# Fitting a nanobody to a bacterial methyltransferase

A glycine near the end of a helix marks this site: with no side chain, it leaves its backbone open to a partner. The target is a type 11 methyltransferase from Bacteroidota, possibly just one domain, and the binder is a nanobody. All structures and outcomes here are computed predictions; none comes from an experiment.

Target: MKTVEIFKTDVRDEKNACKIIKFLLAKYNNVYKINFDLEDEDNILRVEANRTEIKIRDIIQTVVGLGYRCERIK

Starting nanobody: QVQLQESGGGLVQPGGSLRLSCAASGSIDEPGVMGWYRQVPGKERELVATIFSDGATYFADSARGRFTISRGNAKNTVYLQMNNLKPEDTAVYYCWSLHEDNPTRWTWGQGTQVTVSS

Folding the sequences together gives this model.
């Protein structure tokens, strides 16, 4: 079963978004598909998983630990 | 409640080193994310370094290559080793921690002054 979680962030540029994606992929052993929609006013972080649990708290703590705000949507 | 106590700040010449310590006390059975921010007067706090519960680390560009972050044996203490210090590193350094149970709950230390005089 595929699941998707969406997060509001304050990440504003593509360079920092790339850094966050690389860090998250490395930390979670590439099990997630991760992208940002920076054209969205909420600077959306999208995390997709296939047949594995999305560790929502861990993702939020990781993004915050990198110096950004992060809040789950839906 | 988690409480954070910082130590190790001071005055140092350019090129010198300091080691900051942050001891967490209270309701931490297994410390989560901990790290250091710094604040220059008139500016917002900026991230310096983070250590995650799995041991991963992250450094701001200004700190990468010069600073290291580590946990003590009890894992409730975090160290920031600052080498090759520059006048631009002058700031109040704050330890911070996130609760694993509530990712929006932050705890900050009181701050320790680091002054690098030219």
């Amino acid at each position: 079963m595929k699941t998707v979680e969406i997060f509001k962030t304050d990440v504003r540029d593509e360079k920092n978004a790339c850094k966050i994606i690389k860090f998250l992929l490395a930390k979670y052993n590439n099990v997630y598909k991760i992208n940002f929609d920076l054209e969205d006013e909420d600077n959306i972080l999208r995390v997709e998983a296939n047949r594995t649990e999305i560790k929502i708290r861990d993702i939020i703590q990781t993004v915050v630990g990198l110096g950004y705000r992060c809040e789950r949507i839906k | 409640q988690v409480q954070l106590q910082e130590s190790g700040g001071g005055l140092v010449q350019p090129g010198g080193s300091l080691r900051l310590s942050c001891a967490a006390s209270g309701s931490i059975d297994e410390p989560g994310v901990m790290g250091w921010y710094r604040q220059v007067p008139g500016k917002e706090r900026e991230l310096v370094a983070t250590i995650f519960s799995d041991g991963a680390t992250y450094f701001a560009d200004s700190a990468r290559g010069r600073f290291t972050i580590s946990r003590g044996n009890a894992k409730n203490t975090v160290y920031l080793q600052m080498n090759n210090l520059k006048p631009e590193d002058t700031a109040v350094y704050y330890c911070w921690s996130l609760h694993e149970d509530n990712p929006t709950r932050w705890t900050w230390g009181q701050g320790t002054q680091v002054t690098v005089s030219s």

Numbering runs sequentially along each chain, not by an antibody scheme. Mutations are always in the nanobody, whose binding loops are CDR1, CDR2 and CDR3. Each mutant is built from, and compared with, the best design so far, called the incumbent.

## Mutant 1

Problem: What follows from V33P in CDR1 with T50P and D54N in CDR2?

Solution: The calculation disfavors the mutant, and no reliable pose emerges. In the incumbent, Val33 rests against target Gln61, Thr50 hydrogen-bonds to the backbone of target Gly65, and Asp54 forms a salt bridge with target Lys27. Proline lacks threonine's hydroxyl and asparagine lacks the charge, so either loss could matter.

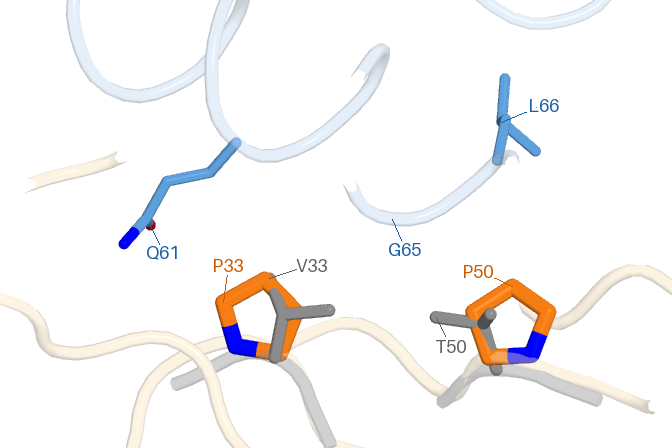
T50P and V33P beside target Gln61, Gly65 and Leu66, with old side chains gray, new ones orange and target residues blue. These views use one predicted model apiece and draw its polar contacts as dashes; the text follows the consensus of the predictions, so the two can differ.

## Mutant 2

Problem: How do F52D in CDR2 and W106L in CDR3 fare?

Solution: They are strongly disfavored, with no dependable pose. Phe52 covers target Phe23, Thr62 and Gly65, while Trp106 meets target Val64. A charged aspartate probably suits that largely nonpolar patch poorly.

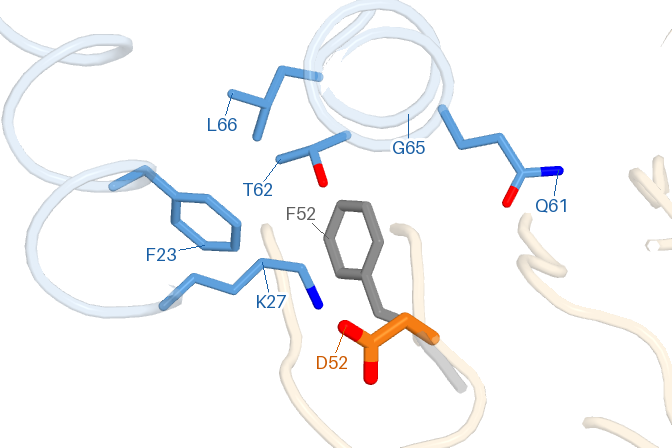
F52D near target Phe23, Thr62 and Gly65, overlaid on the incumbent's pose.

## Mutant 3

Problem: What about V33P, F52L and, in CDR3, D101S?

Solution: The calculation heavily disfavors them and cannot place the binder confidently. Leucine keeps position 52 hydrophobic but lacks a flat ring to lay over target Gly65. Proline may also distort CDR1; Asp101 only grazes target Arg57.

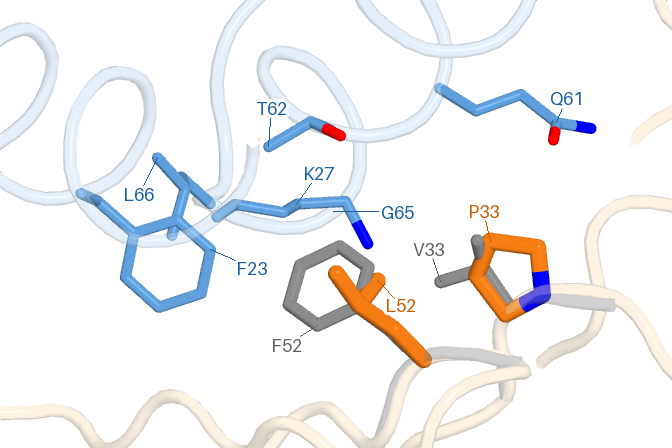
F52L and V33P near target Phe23, Gln61 and Gly65, overlaid on the incumbent's pose.

## Mutant 4

Problem: Does Y58K in CDR2 help alongside L98I and D101S in CDR3?

Solution: This set is sharply disfavored, and its pose is uncertain. Tyr58 lies against target Phe23 and Leu66, greasy partners for a lysine. Leu98 fits against target Gln61 and Val64, where isoleucine's earlier branch may sit awkwardly.

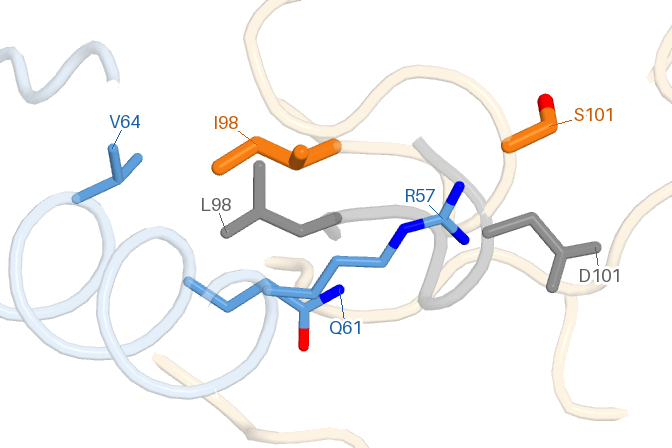
L98I and D101S beside target Arg57, Gln61 and Val64.

## Mutant 5

Problem: What happens with F52P plus L98R and E100R in CDR3?

Solution: The mutant is greatly disfavored and finds no convincing pose. It gives up the packing of Phe52 and Leu98. Glu100 brushes target Arg57 and Gln61, so an arginine there could add charge repulsion.

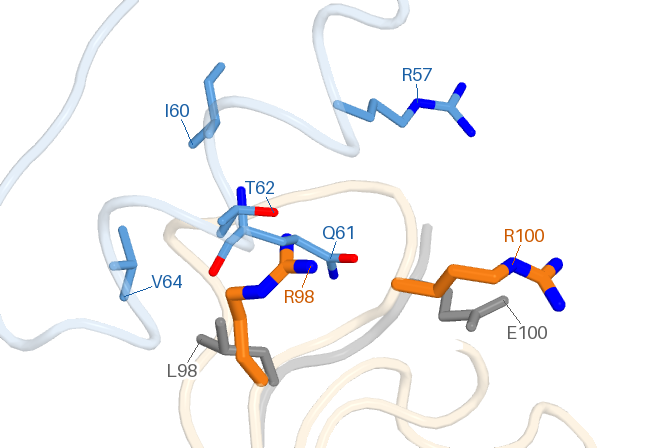
L98R and E100R near target Arg57, Gln61 and Val64, overlaid on the incumbent's pose.

## Mutant 6

Problem: How does the calculation treat V33W, D54R and D101T?

Solution: It disfavors them severely, offering no trustworthy pose. Tryptophan may crowd target Gln61 where valine fits, and arginine replaces the acidic partner of target Lys27 with a like charge.

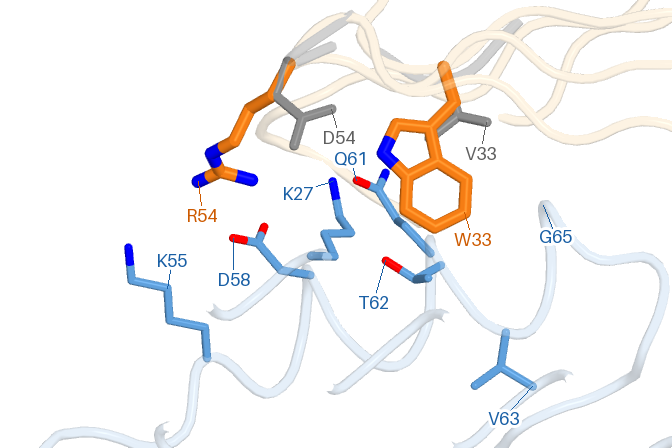
V33W and D54R near target Lys27 and Gln61, overlaid on the incumbent's pose.

## Mutant 7

Problem: What do F52V and Y58W do to CDR2?

Solution: The pair is disfavored by a wide margin, with the pose unresolved. Both original rings lean on target Phe23. Valine may be too short to reach it, and tryptophan too broad for the space beside target Leu66.

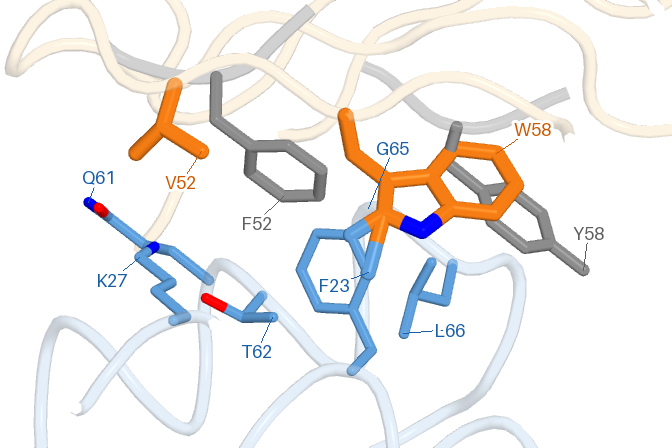
F52V and Y58W beside target Phe23, Gly65 and Leu66.

## Mutant 8

Problem: How do F52D, Y58R and L98F combine?

Solution: They are strongly disfavored, and no firm pose results. Charges replace both rings around target Phe23, probably spoiling the hydrophobic packing, while position 98 grows bulkier beside target Val64.

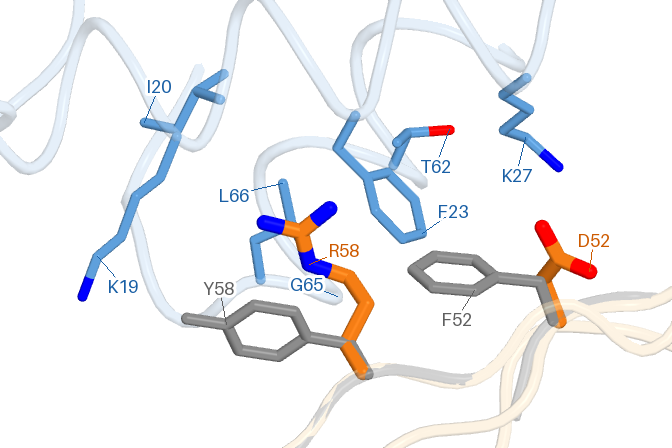
F52D and Y58R near target Phe23, Gly65 and Leu66, overlaid on the incumbent's pose.

## Mutant 9

Problem: Where do F52M, D54Y and Y58V lead?

Solution: To a heavily disfavored mutant without a reliable pose. The rings against target Phe23 and the salt bridge to target Lys27 go together. Hydrophobic replacements apparently do not compensate.

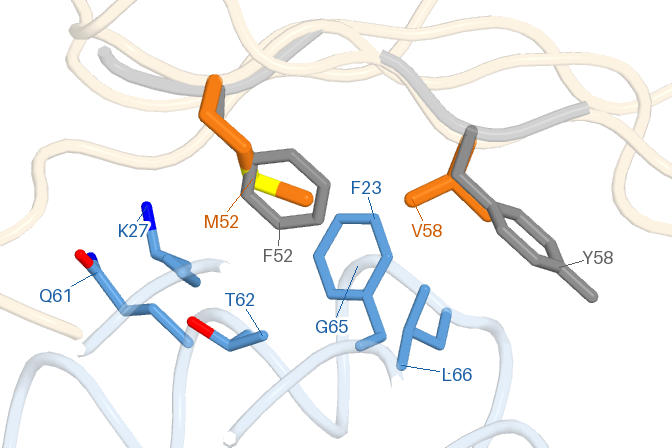
F52M and Y58V near target Phe23, Gly65 and Leu66, overlaid on the incumbent's pose.

## Mutant 10

Problem: What is the effect of D54I and T57G in CDR2?

Solution: The calculation disfavors them markedly and settles on no pose. Isoleucine cannot pair with target Lys27. Thr57 hardly reaches target Phe23, but glycine might loosen the loop.

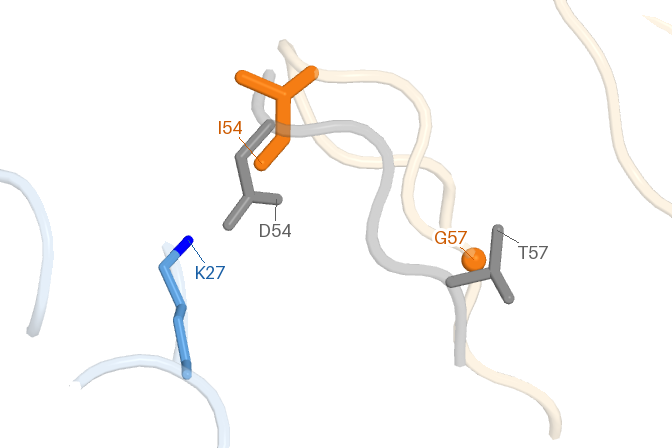
D54I and T57G beside target Lys27.

## Mutant 11

Problem: What comes of G32A in CDR1, Y58F in CDR2 and P103E in CDR3?

Solution: The calculation favors this mutant, which becomes the incumbent. Phe58 keeps tyrosine's packing against target Phe23 and Leu66, suggesting the hydroxyl is dispensable. Ala32 gains a light touch on target Gln61. However, Glu103 loses proline's contacts with target Arg57 and Ile60, and Leu98 slips off target Val64. The contacts do not readily explain the gain.

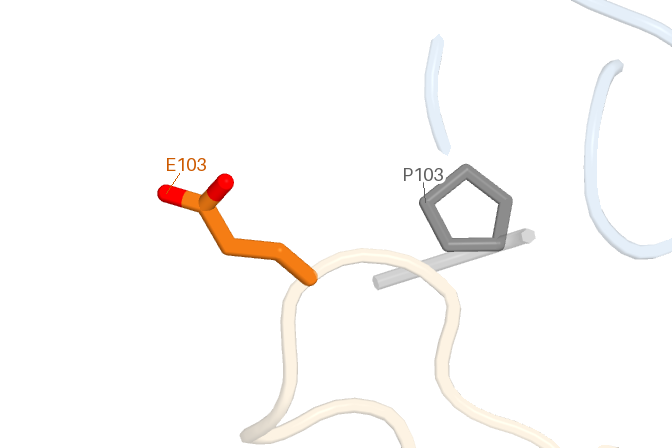
P103E, with the old binder overlaid on the new pose and no target residue near enough to draw.

## Mutant 12

Problem: How does F58V fare with D101E and N102D in CDR3?

Solution: The trio is sharply disfavored, its pose in doubt. Asp101 and Asn102 only skim target Arg57, so losing the ring against target Phe23 and Leu66 is the likelier cause.

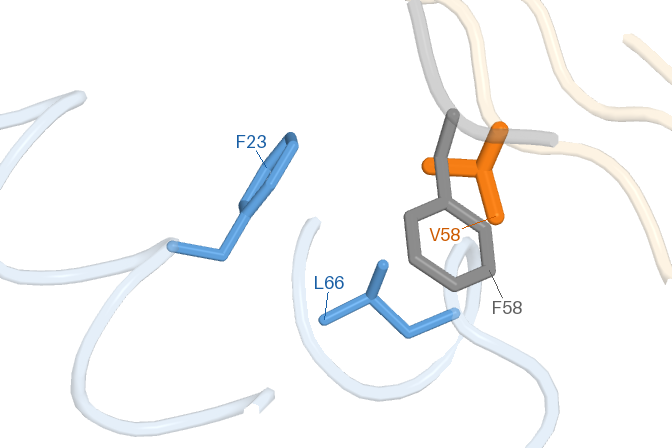
F58V beside target Phe23 and Leu66.

## Mutant 13

Problem: What follows from T50L with L98F and H99K in CDR3?

Solution: The calculation greatly disfavors them and yields no credible pose. Leucine cannot supply Thr50's hydrogen bond to target Gly65, and phenylalanine may crowd target Gln61, which Leu98 packs against and His99 now barely reaches.

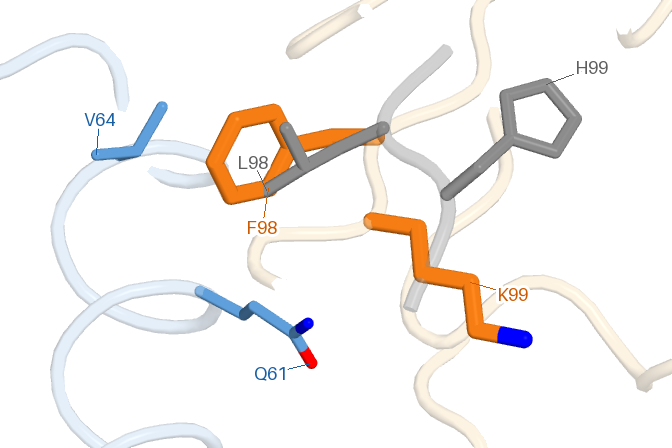
L98F and H99K beside target Gln61 and Val64.

## Mutant 14

Problem: What happens with F52Y in CDR2 plus T104L and W106K in CDR3?

Solution: This combination is favored and takes over as incumbent. Tyr52 retains the packing on target Phe23, Thr62 and Gly65, reaches Lys27, and hydrogen-bonds to the Thr62 backbone, plausibly through its new hydroxyl. Positions 104 and 106 have no steady contacts in the outgoing incumbent; now Leu104 meets target Ile60 and Gln61, and Lys106 meets target Val64. Leu98 also regains Val64. Any of the three mutations may contribute.

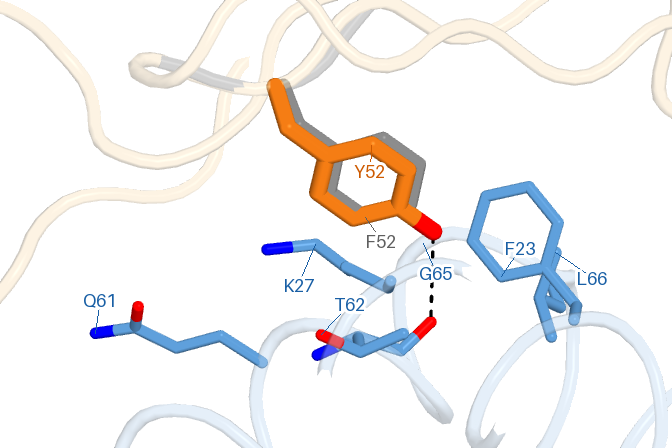
F52Y beside target Phe23, Lys27, Thr62 and Gly65.

## Mutant 15

Problem: How do A32R in CDR1 and Y52K in CDR2 fare?

Solution: They are strongly disfavored, and the binder docks differently. Arg32 trades a touch on target Gln61 for a hydrogen bond to the target's Gly67 backbone. Lys52 leaves the target's Phe23 patch, forming a salt bridge with Asp10 and packing against Arg69. These contacts apparently cannot replace the ring's fit.

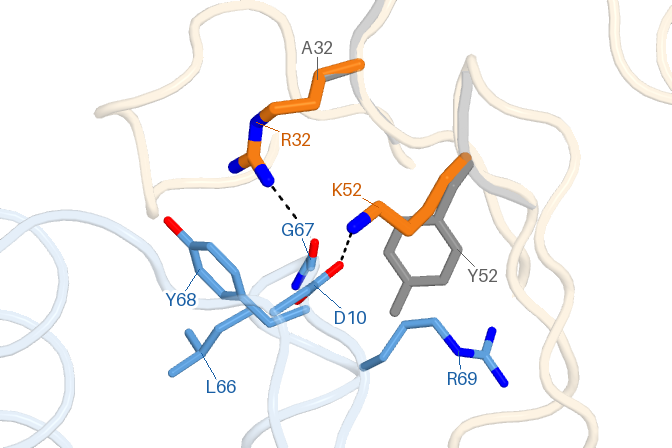
Y52K and A32R near target Asp10, Gly67 and Arg69, with the old binder overlaid on the new pose.

## Mutant 16

Problem: What do T50I, L98Y and L104F bring?

Solution: A severely disfavored mutant with no dependable pose. The hydroxyl facing target Gly65 disappears, and rings may be too bulky where the two leucines pack around target Ile60, Gln61 and Val64.

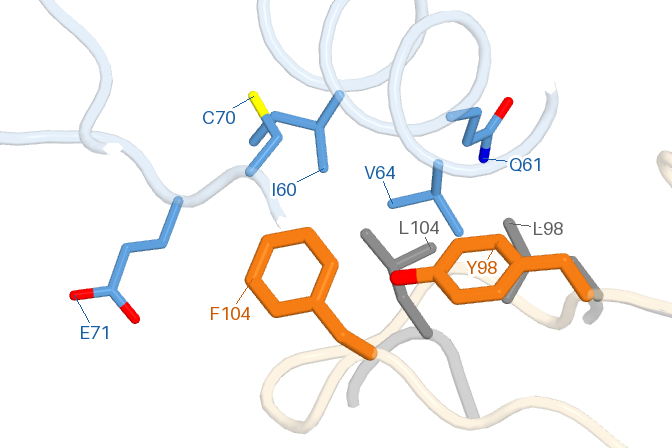
L104F and L98Y near target Ile60, Gln61 and Val64, overlaid on the incumbent's pose.

## Mutant 17

Problem: What is the effect of E100D and N102G in CDR3?

Solution: The calculation favors the pair, and both are carried forward. Where Glu100 merely brushes target Arg57 and Gln61, Asp100 forms a salt bridge with the first and a hydrogen bond with the second. The shorter side chain seems to place its charge better. Gly102 grazes Arg57 as asparagine does, but may help the loop bend.

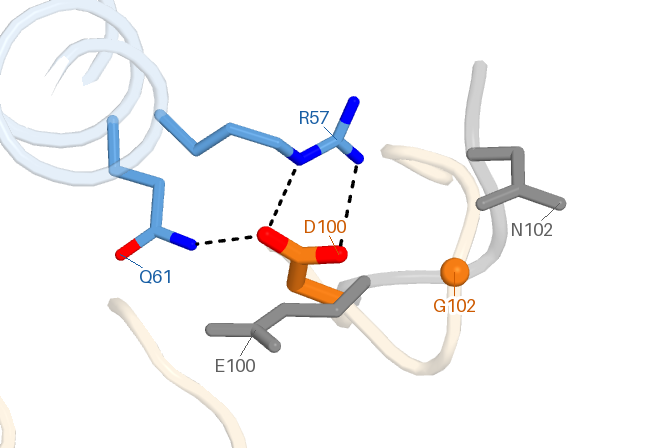
E100D and N102G beside target Arg57 and Gln61.

## Mutant 18

Problem: How do V33T and T50Q compare with the incumbent?

Solution: They are heavily disfavored, with no secure pose. Threonine makes Val33's contact surface for target Gln61 more polar. Glutamine can donate hydrogen bonds, but is probably too long to replace Thr50 against target Gly65.

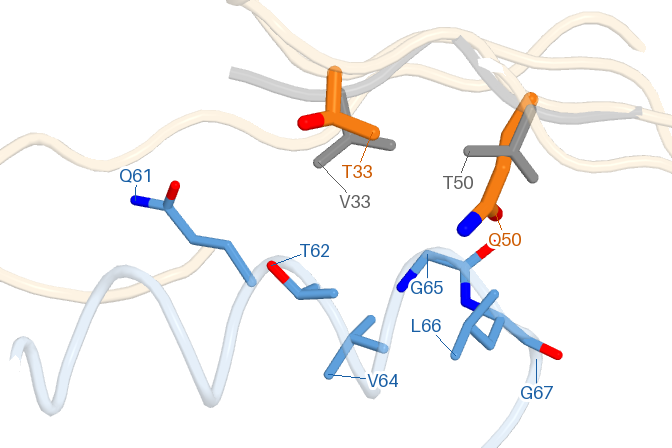
T50Q and V33T near target Gln61 and Gly65, overlaid on the incumbent's pose.

## Mutant 19

Problem: Where do Y52G, L98R and L104Y lead?

Solution: The calculation disfavors them sharply, and the pose changes. Gly52 abandons the target's Phe23 patch and only grazes its Arg69. Arg98 and Tyr104 both leave target Gln61. Arg98 pairs with target Asp10 and hydrogen-bonds to the Gly67 backbone, but sits near the like-charged Arg12. Tyr104 hydrogen-bonds to the backbones of target Asp10 and Arg12 and packs against Tyr68. Losing the original packing probably outweighs these additions.

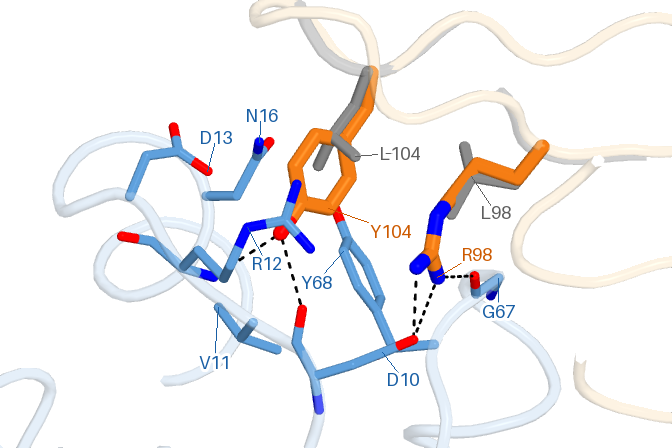
L104Y and L98R near target Asp10, Arg12, Gly67 and Tyr68, with the old binder overlaid on the new pose.

## The resulting design

Mutant 17 is the best overall, carrying G32A, F52Y, Y58F, E100D, N102G, P103E, T104L and W106K. The calculation favors it greatly over the start, with moderate confidence in the predicted interface.

Final nanobody: QVQLQESGGGLVQPGGSLRLSCAASGSIDEPAVMGWYRQVPGKERELVATIYSDGATFFADSARGRFTISRGNAKNTVYLQMNNLKPEDTAVYYCWSLHDDGELRKTWGQGTQVTVSS

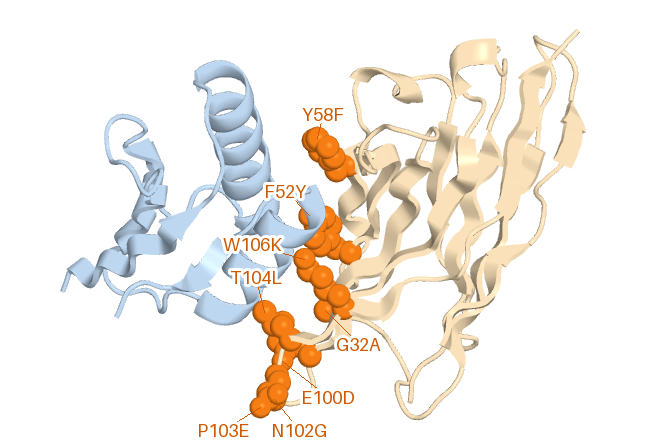
The whole complex, with the target pale blue, the binder pale orange and side chains that differ from the start as orange spheres.

## What this target wants

Mutations always come in groups here, so single-position preferences are inferences.

Around target Phe23, Gly65 and Leu66, the predictions favor six-membered aromatic rings: tyrosine at binder position 52, which also hydrogen-bonds to the target's Thr62 backbone, and phenylalanine at 58. Small, hydroxyl-bearing Thr50 addresses the exposed Gly65 backbone. Binder Leu47 and Trp96, never varied, complete this packing.

Along target Ile60, Gln61 and Val64, they favor aliphatic side chains: binder Ala32, Val33, Leu98 and Leu104. At the rim, they favor aspartates facing positive charges: binder Asp54 with target Lys27, Asp100 with target Arg57, and the unvaried framework Asp61 with target Lys19.

The predictions argue against removing either ring, replacing Val33, Thr50 or Asp54, enlarging the CDR3 leucines into aromatics, or putting charges at binder positions 52, 58 or 98.